The target was the nitrite reductase small subunit NirD from Mumia.

Target sequence: MATSSGVATWVKVCDAGELVVGIGVSALIRGKQVALFKTDERSLRAVGNRDPYAGTQTMARGLVVQRDGHTLLAAPAGRELFDLETGQCVDDPMTRVPTYPVRVVNGFVEVCITTRG

Starting minibinder sequence: EEKEFIEELRQASLKGFSEEEIEVIKAFGKFLFRKFGEENVLVIFLPDGVRFLVGDYVIDIRMKNGEVVFSIRRRERR

Predicted starting complex, target first:
Amino acid sequence: MATSSGVATWVKVCDAGELVVGIGVSALIRGKQVALFKTDERSLRAVGNRDPYAGTQTMARGLVVQRDGHTLLAAPAGRELFDLETGQCVDDPMTRVPTYPVRVVNGFVEVCITTRG
Amino acid sequence: EEKEFIEELRQASLKGFSEEEIEVIKAFGKFLFRKFGEENVLVIFLPDGVRFLVGDYVIDIRMKNGEVVFSIRRRERR
């Protein structure tokens, strides 16, 4: 178990059945705003909710796009495309949003948040 | 977190909620942040409402069948 300088905690946020494919939800968890997406019937992804170009906490309102085997998020303001698995902007390798581990346990969606303990 | 909650609530497209209902949600969230501390209140913006996680409790304000439903339940133990 490798950790940085923080404490990793799995936070239960919702039932898996409450998520709709392609529609993001946002969560405010201990100072972090997280955008959570169900990208297909079996896949979940979580990224930071801050749009690095607009500076607003709006990524959960972005559009999920499937392209060439990649699941991308088009930011709501400028339509910049981010890879939901890596957080990297497709056309700007200098820009990345944070990603968060996500899992389903007993039908509940959990997101892993690292906080300073 | 209170400022970010207010901004996210403004930007969230909560279907079916009136302006008055949004203001109630805003006031309730502000109350929870002040009462329990900002780091002890988790907020999830669901497609049909808002969920607050406080201690062992889950507090939902959601639209169901055209009505705003307010519910409180205790989290299941792990």

Every structure and every change in binding described here came from computation, not measurement.

## Step 1: Q11E + V43I

Variant Q11E + V43I was predicted to preserve affinity, so the starting design remained the incumbent, the best design so far. In the binder's first helix, Gln11 had only grazed target Thr56, Gln57, Thr58 and Arg61, whereas Glu11 formed a salt bridge with Arg61. In the first strand, Ile43 packed against target Leu28 and paired with its backbone just as valine had. Binder Glu1 lost its packing on target Gly31, and the new bridge brought no net benefit.

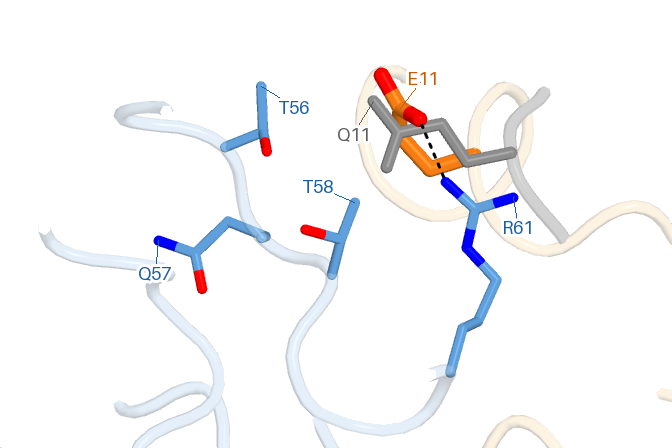
Q11E, with the old side chain in gray, the new one in orange, and target Thr56, Gln57, Thr58 and Arg61 in blue. Only one of the repeated predictions is pictured each time, with dashes for its possible hydrogen bonds; some don't hold up in repeat predictions, and the text doesn't count them.

## Step 2: L53N

For L53N, the computed verdict was an equivalent binder, and the mutation was not kept. Leu53, in the binder's second strand, had made only glancing contact with target Lys12. Asparagine hydrogen-bonded to that residue's backbone, but an amide gives up bonds with water to do so, which may explain the even trade.

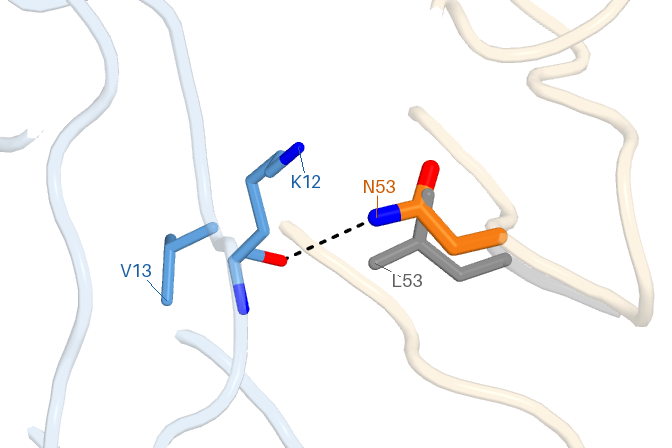
L53N beside target Lys12 and Val13.

## Step 3: I44P + R51F

The predicted affinity of I44P + R51F sank far below the incumbent's, and the pair was dropped. Ile44 in the binder's first strand had rested on target Val13, while Arg51 in the second had bonded to the Val13 backbone and formed a salt bridge with target Glu18. The variant could not be placed reliably on the target. Proline may have distorted the pairing strand, and phenylalanine cannot make arginine's polar contacts, but their shares of the loss were not separable.

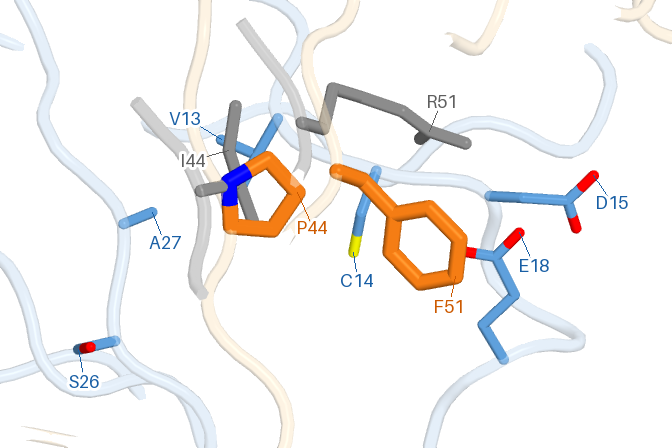
I44P + R51F with target Val13, Cys14, Asp15, Glu18, Ser26 and Ala27.

## Step 4: F5L + E76I

The F5L + E76I mutant looked like a step backward in the predictions and was set aside. Binder Phe5, in the first helix, had only brushed target Leu28, as binder Glu76, in the C-terminal loop, had brushed target Lys12. No dependable bound arrangement emerged for the variant, and such faint original contacts did not explain the decline.

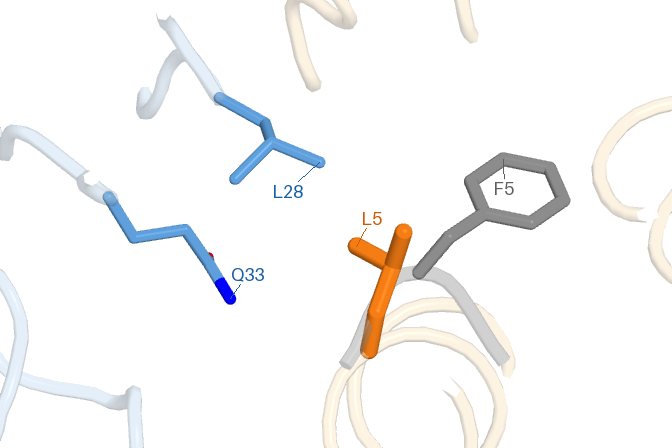
F5L near target Leu28 and Gln33.

## Step 5: I44N

Judged against the incumbent, I44N conferred no real change in predicted binding and was not adopted. Binder position 44 exchanged packing on target Val13 for a hydrogen bond to its backbone, and the binder shifted. Its Leu42 moved from target Ile29 to Lys12, its Glu4 replaced Glu1 against target Gly31, and its Gln11 bonded to the backbone of target Gln57. Isoleucine thus appeared dispensable, suggesting that step 3 suffered from the proline, the change at position 51, or both.

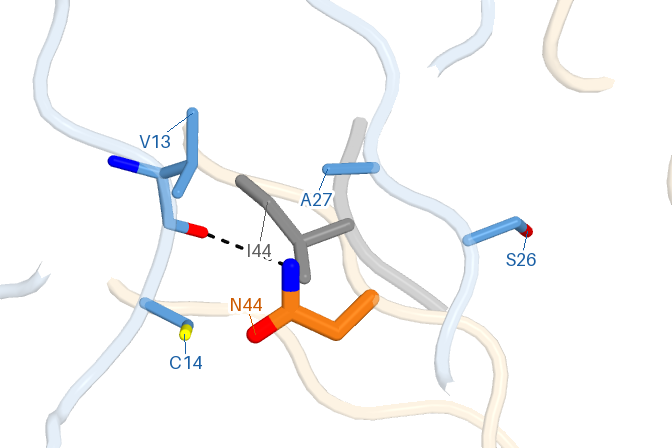
I44N among target Val13, Cys14, Ser26 and Ala27.

## Step 6: E1Y + L42D

Variant E1Y + L42D was predicted to enhance affinity and became the incumbent. At the binder's N-terminus, Glu1 had lain against target Leu28, Arg30 and Gly31, bonding to the Gly31 backbone. Tyr1 packed against Leu28 and Gly31 and bonded to the backbones of Leu28, Ile29 and Arg30.

In the first strand, Asp42 retained leucine's contact with target Ile29 and added packing, a backbone hydrogen bond and a salt bridge with Arg30. Binder Gln11 also settled against target Arg61, and binder Phe45 against Leu28. An acid beside Arg30 was a plausible source of the gain, although neither mutation was tested alone.

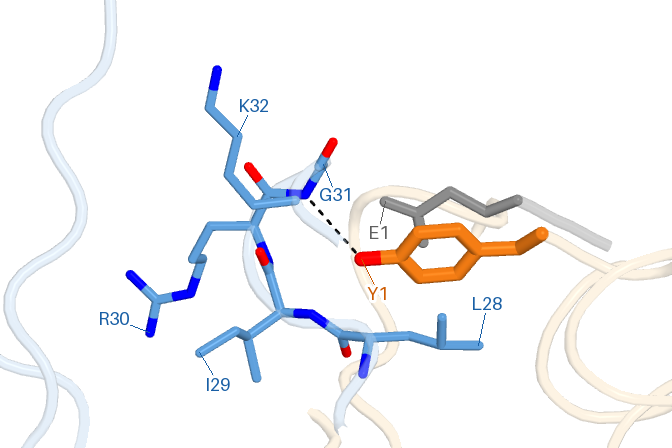
E1Y alongside the target stretch from Leu28 to Lys32.

## Step 7: E8W + F45L

The computed verdict on E8W + F45L was a severely impaired binder, so the incumbent stood. Glu8, in the binder's first helix, had made a hydrogen bond with target Ser26 and a salt bridge with Arg61. Phe45, in the first strand, had paired with the Ser26 backbone and packed against Ser26 and Leu28. Modelling gave no trustworthy placement for the variant. A bulky tryptophan probably suited this polar spot poorly, though losing the ring at position 45 could also have contributed.

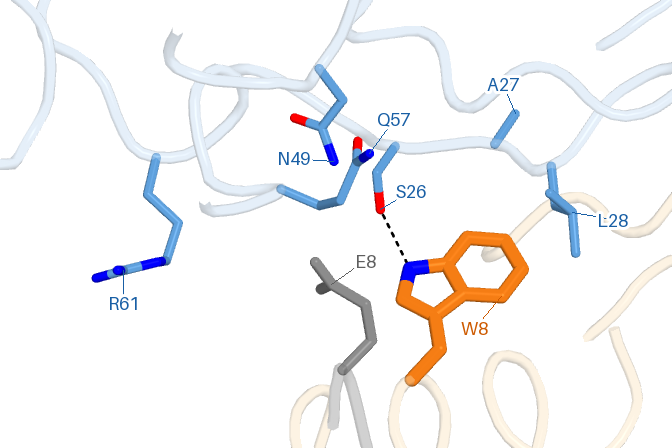
E8W with target Ser26, Ala27, Leu28, Asn49, Gln57 and Arg61.

## Step 8: E4F + V43I

The modelled affinity of E4F + V43I stayed roughly level with the incumbent's, and neither mutation was retained. In the binder's first helix, Glu4 had touched target Gln33, while Phe4 also covered Ala27, Leu28 and Gln57. Ile43 reproduced valine's contacts. However, binder Tyr1 lost its bonds to the backbones of target Leu28 and Ile29, and binder Phe45 came away from Leu28, so the larger ring may simply have displaced existing interactions.

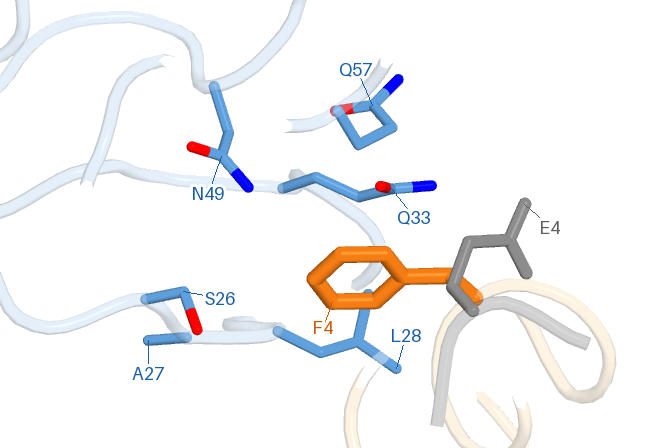
E4F with nearby target residues including Ala27, Leu28, Gln33 and Gln57.

## Step 9: L46F + L53N

The L46F + L53N mutant looked like an improvement in predicted binding, and both mutations were carried forward. Leu46, in the binder's first strand, had leaned on target Glu18. Phenylalanine kept that contact and reached Cys14 and Val25, a nonpolar surface well suited to a ring. Asn53 only skimmed target Lys12 and Val13, and binder Arg51 lost its bond to the Val13 backbone. Since L53N had been neutral alone, Phe46 was the likelier contributor, though that earlier test used the starting design.

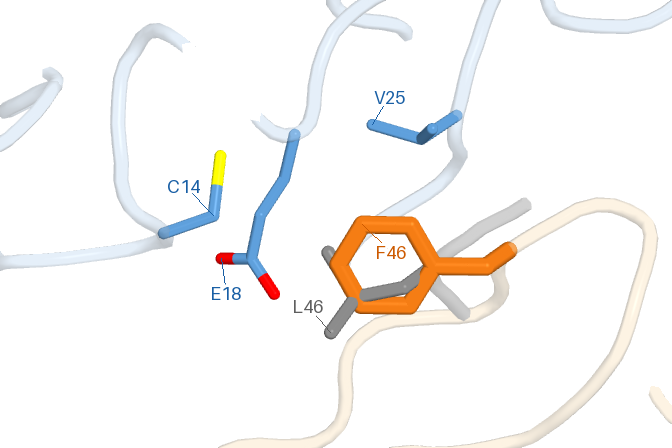
L46F next to target Cys14, Glu18 and Val25.

## Step 10: E4D

Set against the new incumbent, E4D left expected binding essentially unchanged and was not kept. The shorter acid in the binder's helix met target Leu28 and Gln33 as glutamate had, suggesting that reach mattered little here. Binder Tyr1 gave up packing on target Ile29 and a bond to the Gly31 backbone without evident cost.

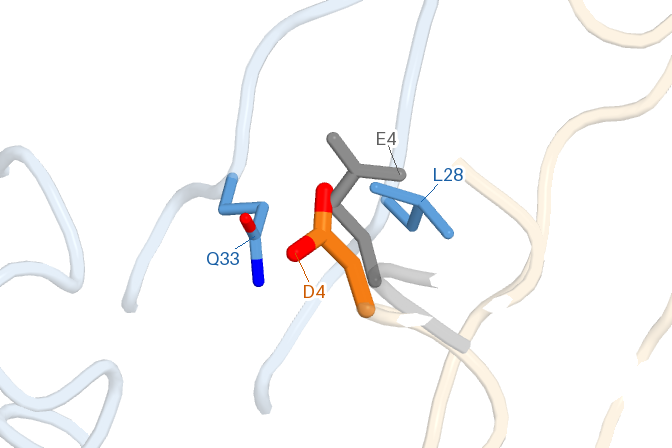
E4D beside target Leu28 and Gln33.

## Step 11: V43I

Variant V43I, on its own, was computed to be affinity-preserving, and valine stayed. Either residue packed against target Leu28 and paired with its backbone. Both are beta-branched and favor strands, and the extra methyl group apparently found nothing further to grip.

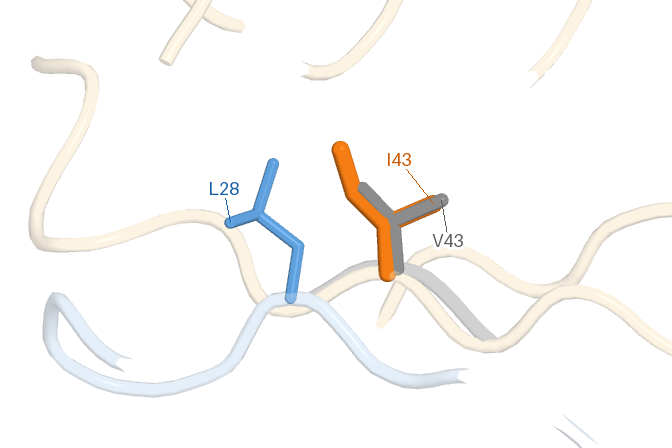
V43I against target Leu28.

## Step 12: V43I + V69S

For V43I + V69S, the predicted verdict was an equivalent binder, leaving the incumbent in place. Ile43 again maintained the contacts with target Leu28. Position 69, in the binder's fourth strand, had no persistent contact with the target as valine or serine, consistent with the lack of effect.

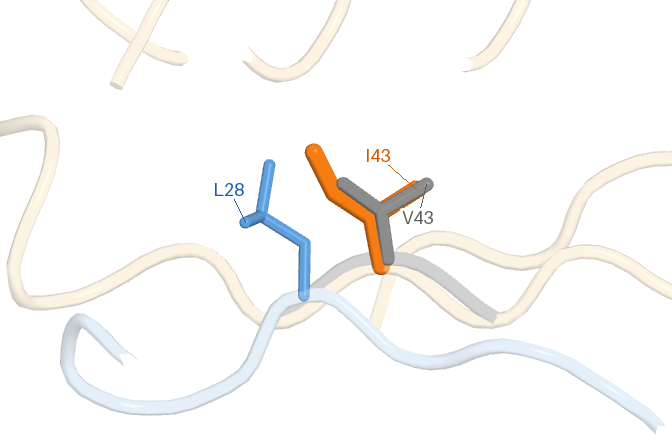
V43I with target Leu28.

## Step 13: F45A

The predicted affinity of F45A fell below the incumbent's, and phenylalanine was retained. Binder Ala45 still touched target Ser26 and paired with its backbone, but the surroundings rearranged. Binder Phe5 moved onto target Ser26, Ala27 and Leu28, while binder Tyr1 lost its packing on Leu28 and its bonds to the Leu28 and Ile29 backbones. The ring therefore seemed to supply something beyond strand pairing, perhaps bulk that supported the neighboring helix.

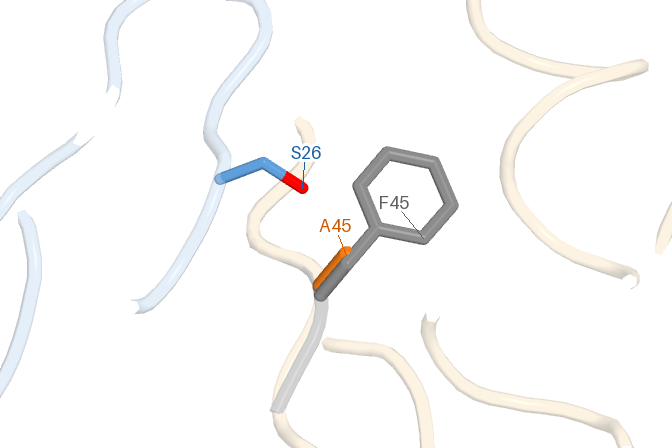
F45A next to target Ser26.

## Step 14: D42L + R51G

The D42L + R51G mutant looked like a setback in modelled binding and was discarded. Restoring leucine at binder position 42 gave packing on target Val13 and Ile29 but removed the salt bridge to Arg30. Gly51 lost the bridge to target Glu18 and may also have loosened the second strand. Binder Arg73 gained a bridge to target Asp15, while binder Tyr1 lost contacts with Ile29 and Arg30. The result suggested that at least one of the replaced charged residues mattered, without showing which.

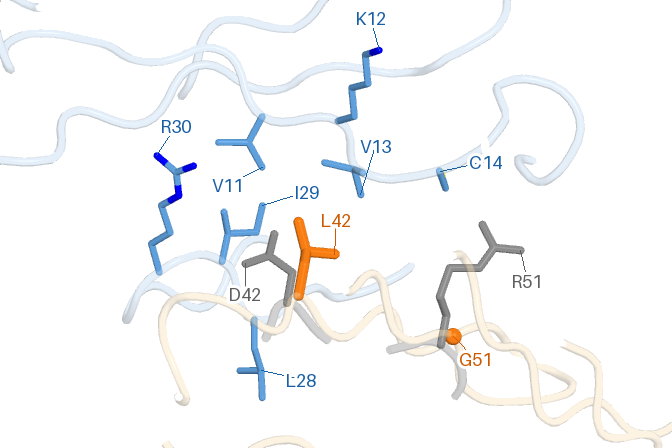
D42L + R51G with target Val11 to Cys14 and Leu28 to Arg30.

## Step 15: Y1Q

Judged against the incumbent, Y1Q conferred greatly improved predicted binding, and this variant took its place. Binder Tyr1 had bonded along the target backbone from Leu28 to Gly31 and packed against Leu28, Ile29 and Gly31. Gln1 merely rested on Leu28, and binder Phe45 also lost its packing on target Ser26. The contacts did not explain the large gain, a caution against judging a terminal residue by how much it touches.

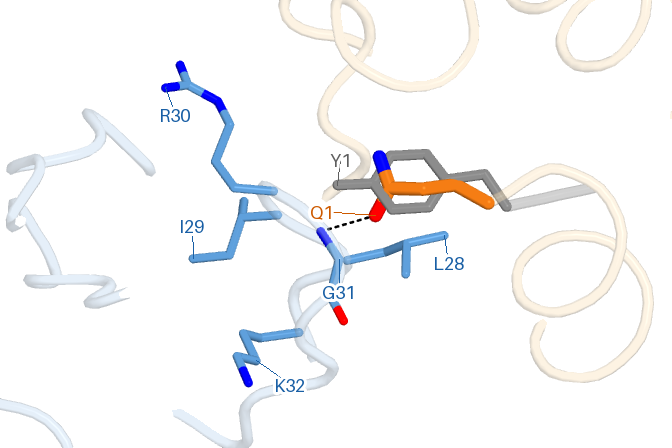
Y1Q alongside target Leu28 to Lys32.

## Step 16: Q1G + E4T

Variant Q1G + E4T was predicted to preserve affinity and was not adopted. Binder Gly1 scarcely reached target Leu28, where glutamine had packed, while Thr4 kept glutamate's contacts with Leu28 and Gln33. Elsewhere in the binder, Glu8 packed against target Gln57, Gln11 bonded to its backbone, and Asp42 bonded to the backbone of target Arg30. A side chain at position 1 seemed unnecessary, at least in this combination.

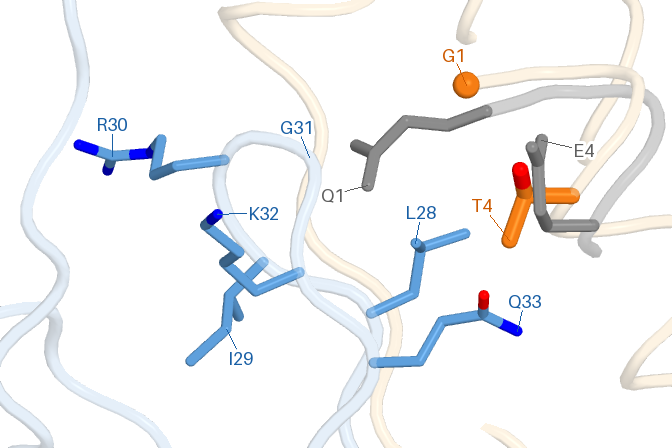
Q1G + E4T beside target Leu28 to Gln33.

## Step 17: S13E + R62H

The computed verdict on S13E + R62H was an equivalent binder, and the incumbent held. In a binder loop, Ser13 had hardly met target Arg61, whereas Glu13 packed against it and formed a salt bridge. In the third strand, His62 lost arginine's bridge to target Glu18 and made no lasting contact. Binder Gln11 gained a bond to the backbone of target Gln57. The gain and loss may have cancelled, or neither bridge may have mattered much.

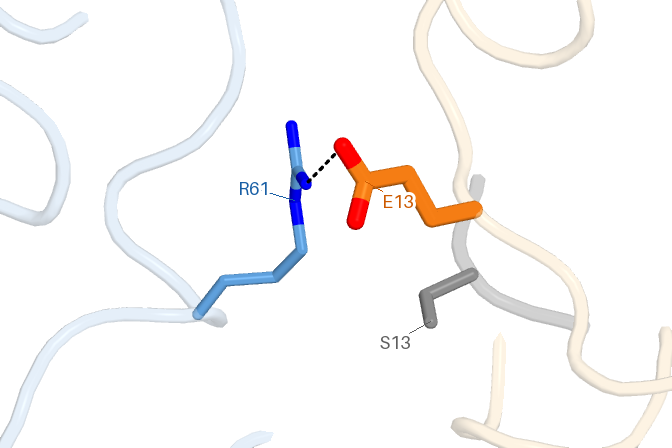
S13E near target Arg61.

## The best design and what the target favored

The best design overall came from step 15. It differed from the start by E1Q + L42D + L46F + L53N and was predicted to bind far better, with a confidently modelled interface.

Final sequence: QEKEFIEELRQASLKGFSEEEIEVIKAFGKFLFRKFGEENVDVIFFPDGVRFNVGDYVIDIRMKNGEVVFSIRRRERR

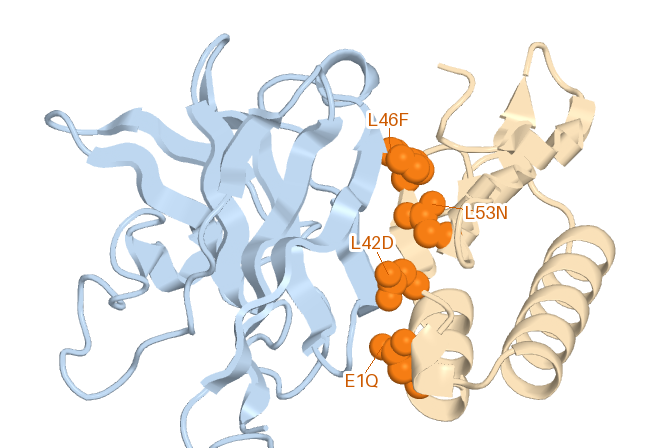
The whole final complex, with the target in pale blue, the binder in pale orange, and side chains that differ from the start as orange spheres.

The predictions favored a binder built around its first strand, positions 42 to 46, with the backbones of Val43 and Phe45 paired to target Leu28 and Ser26. Valine and isoleucine served equally at 43. Position 44 accepted isoleucine, which finally lay against target Val13 and Ala27, or asparagine with a shift in placement. Phenylalanine was preferred over alanine at 45 and probably over leucine at 46, where it covered target Cys14 and Val25.

Around that strand, the favored designs had complementary polar groups: binder Asp42 facing target Arg30, binder Arg51 and Arg62 facing target Glu18, and binder Glu8 bonding to target Ser26. Evidence for these came from paired mutations, and Arg62 could be replaced when Glu13 came with it. In the final model, binder Asn53 also bonded to the backbone of target Lys12, while the untested binder residues Arg75 and Arg78 lay against target Phe108, with Arg78 bridging to Asp15. At position 1, glutamine was strongly favored over tyrosine, and position 4 tolerated varied side chains.

The predictions argued against trimming Phe45 to alanine and against the combinations that put proline in the pairing strand, removed Arg51 or replaced Glu8 with tryptophan. F5L + E76I was also disfavored, for no clear reason. Variants that added salt bridges to target Arg61 or a broader side chain at binder position 4 brought no predicted gain.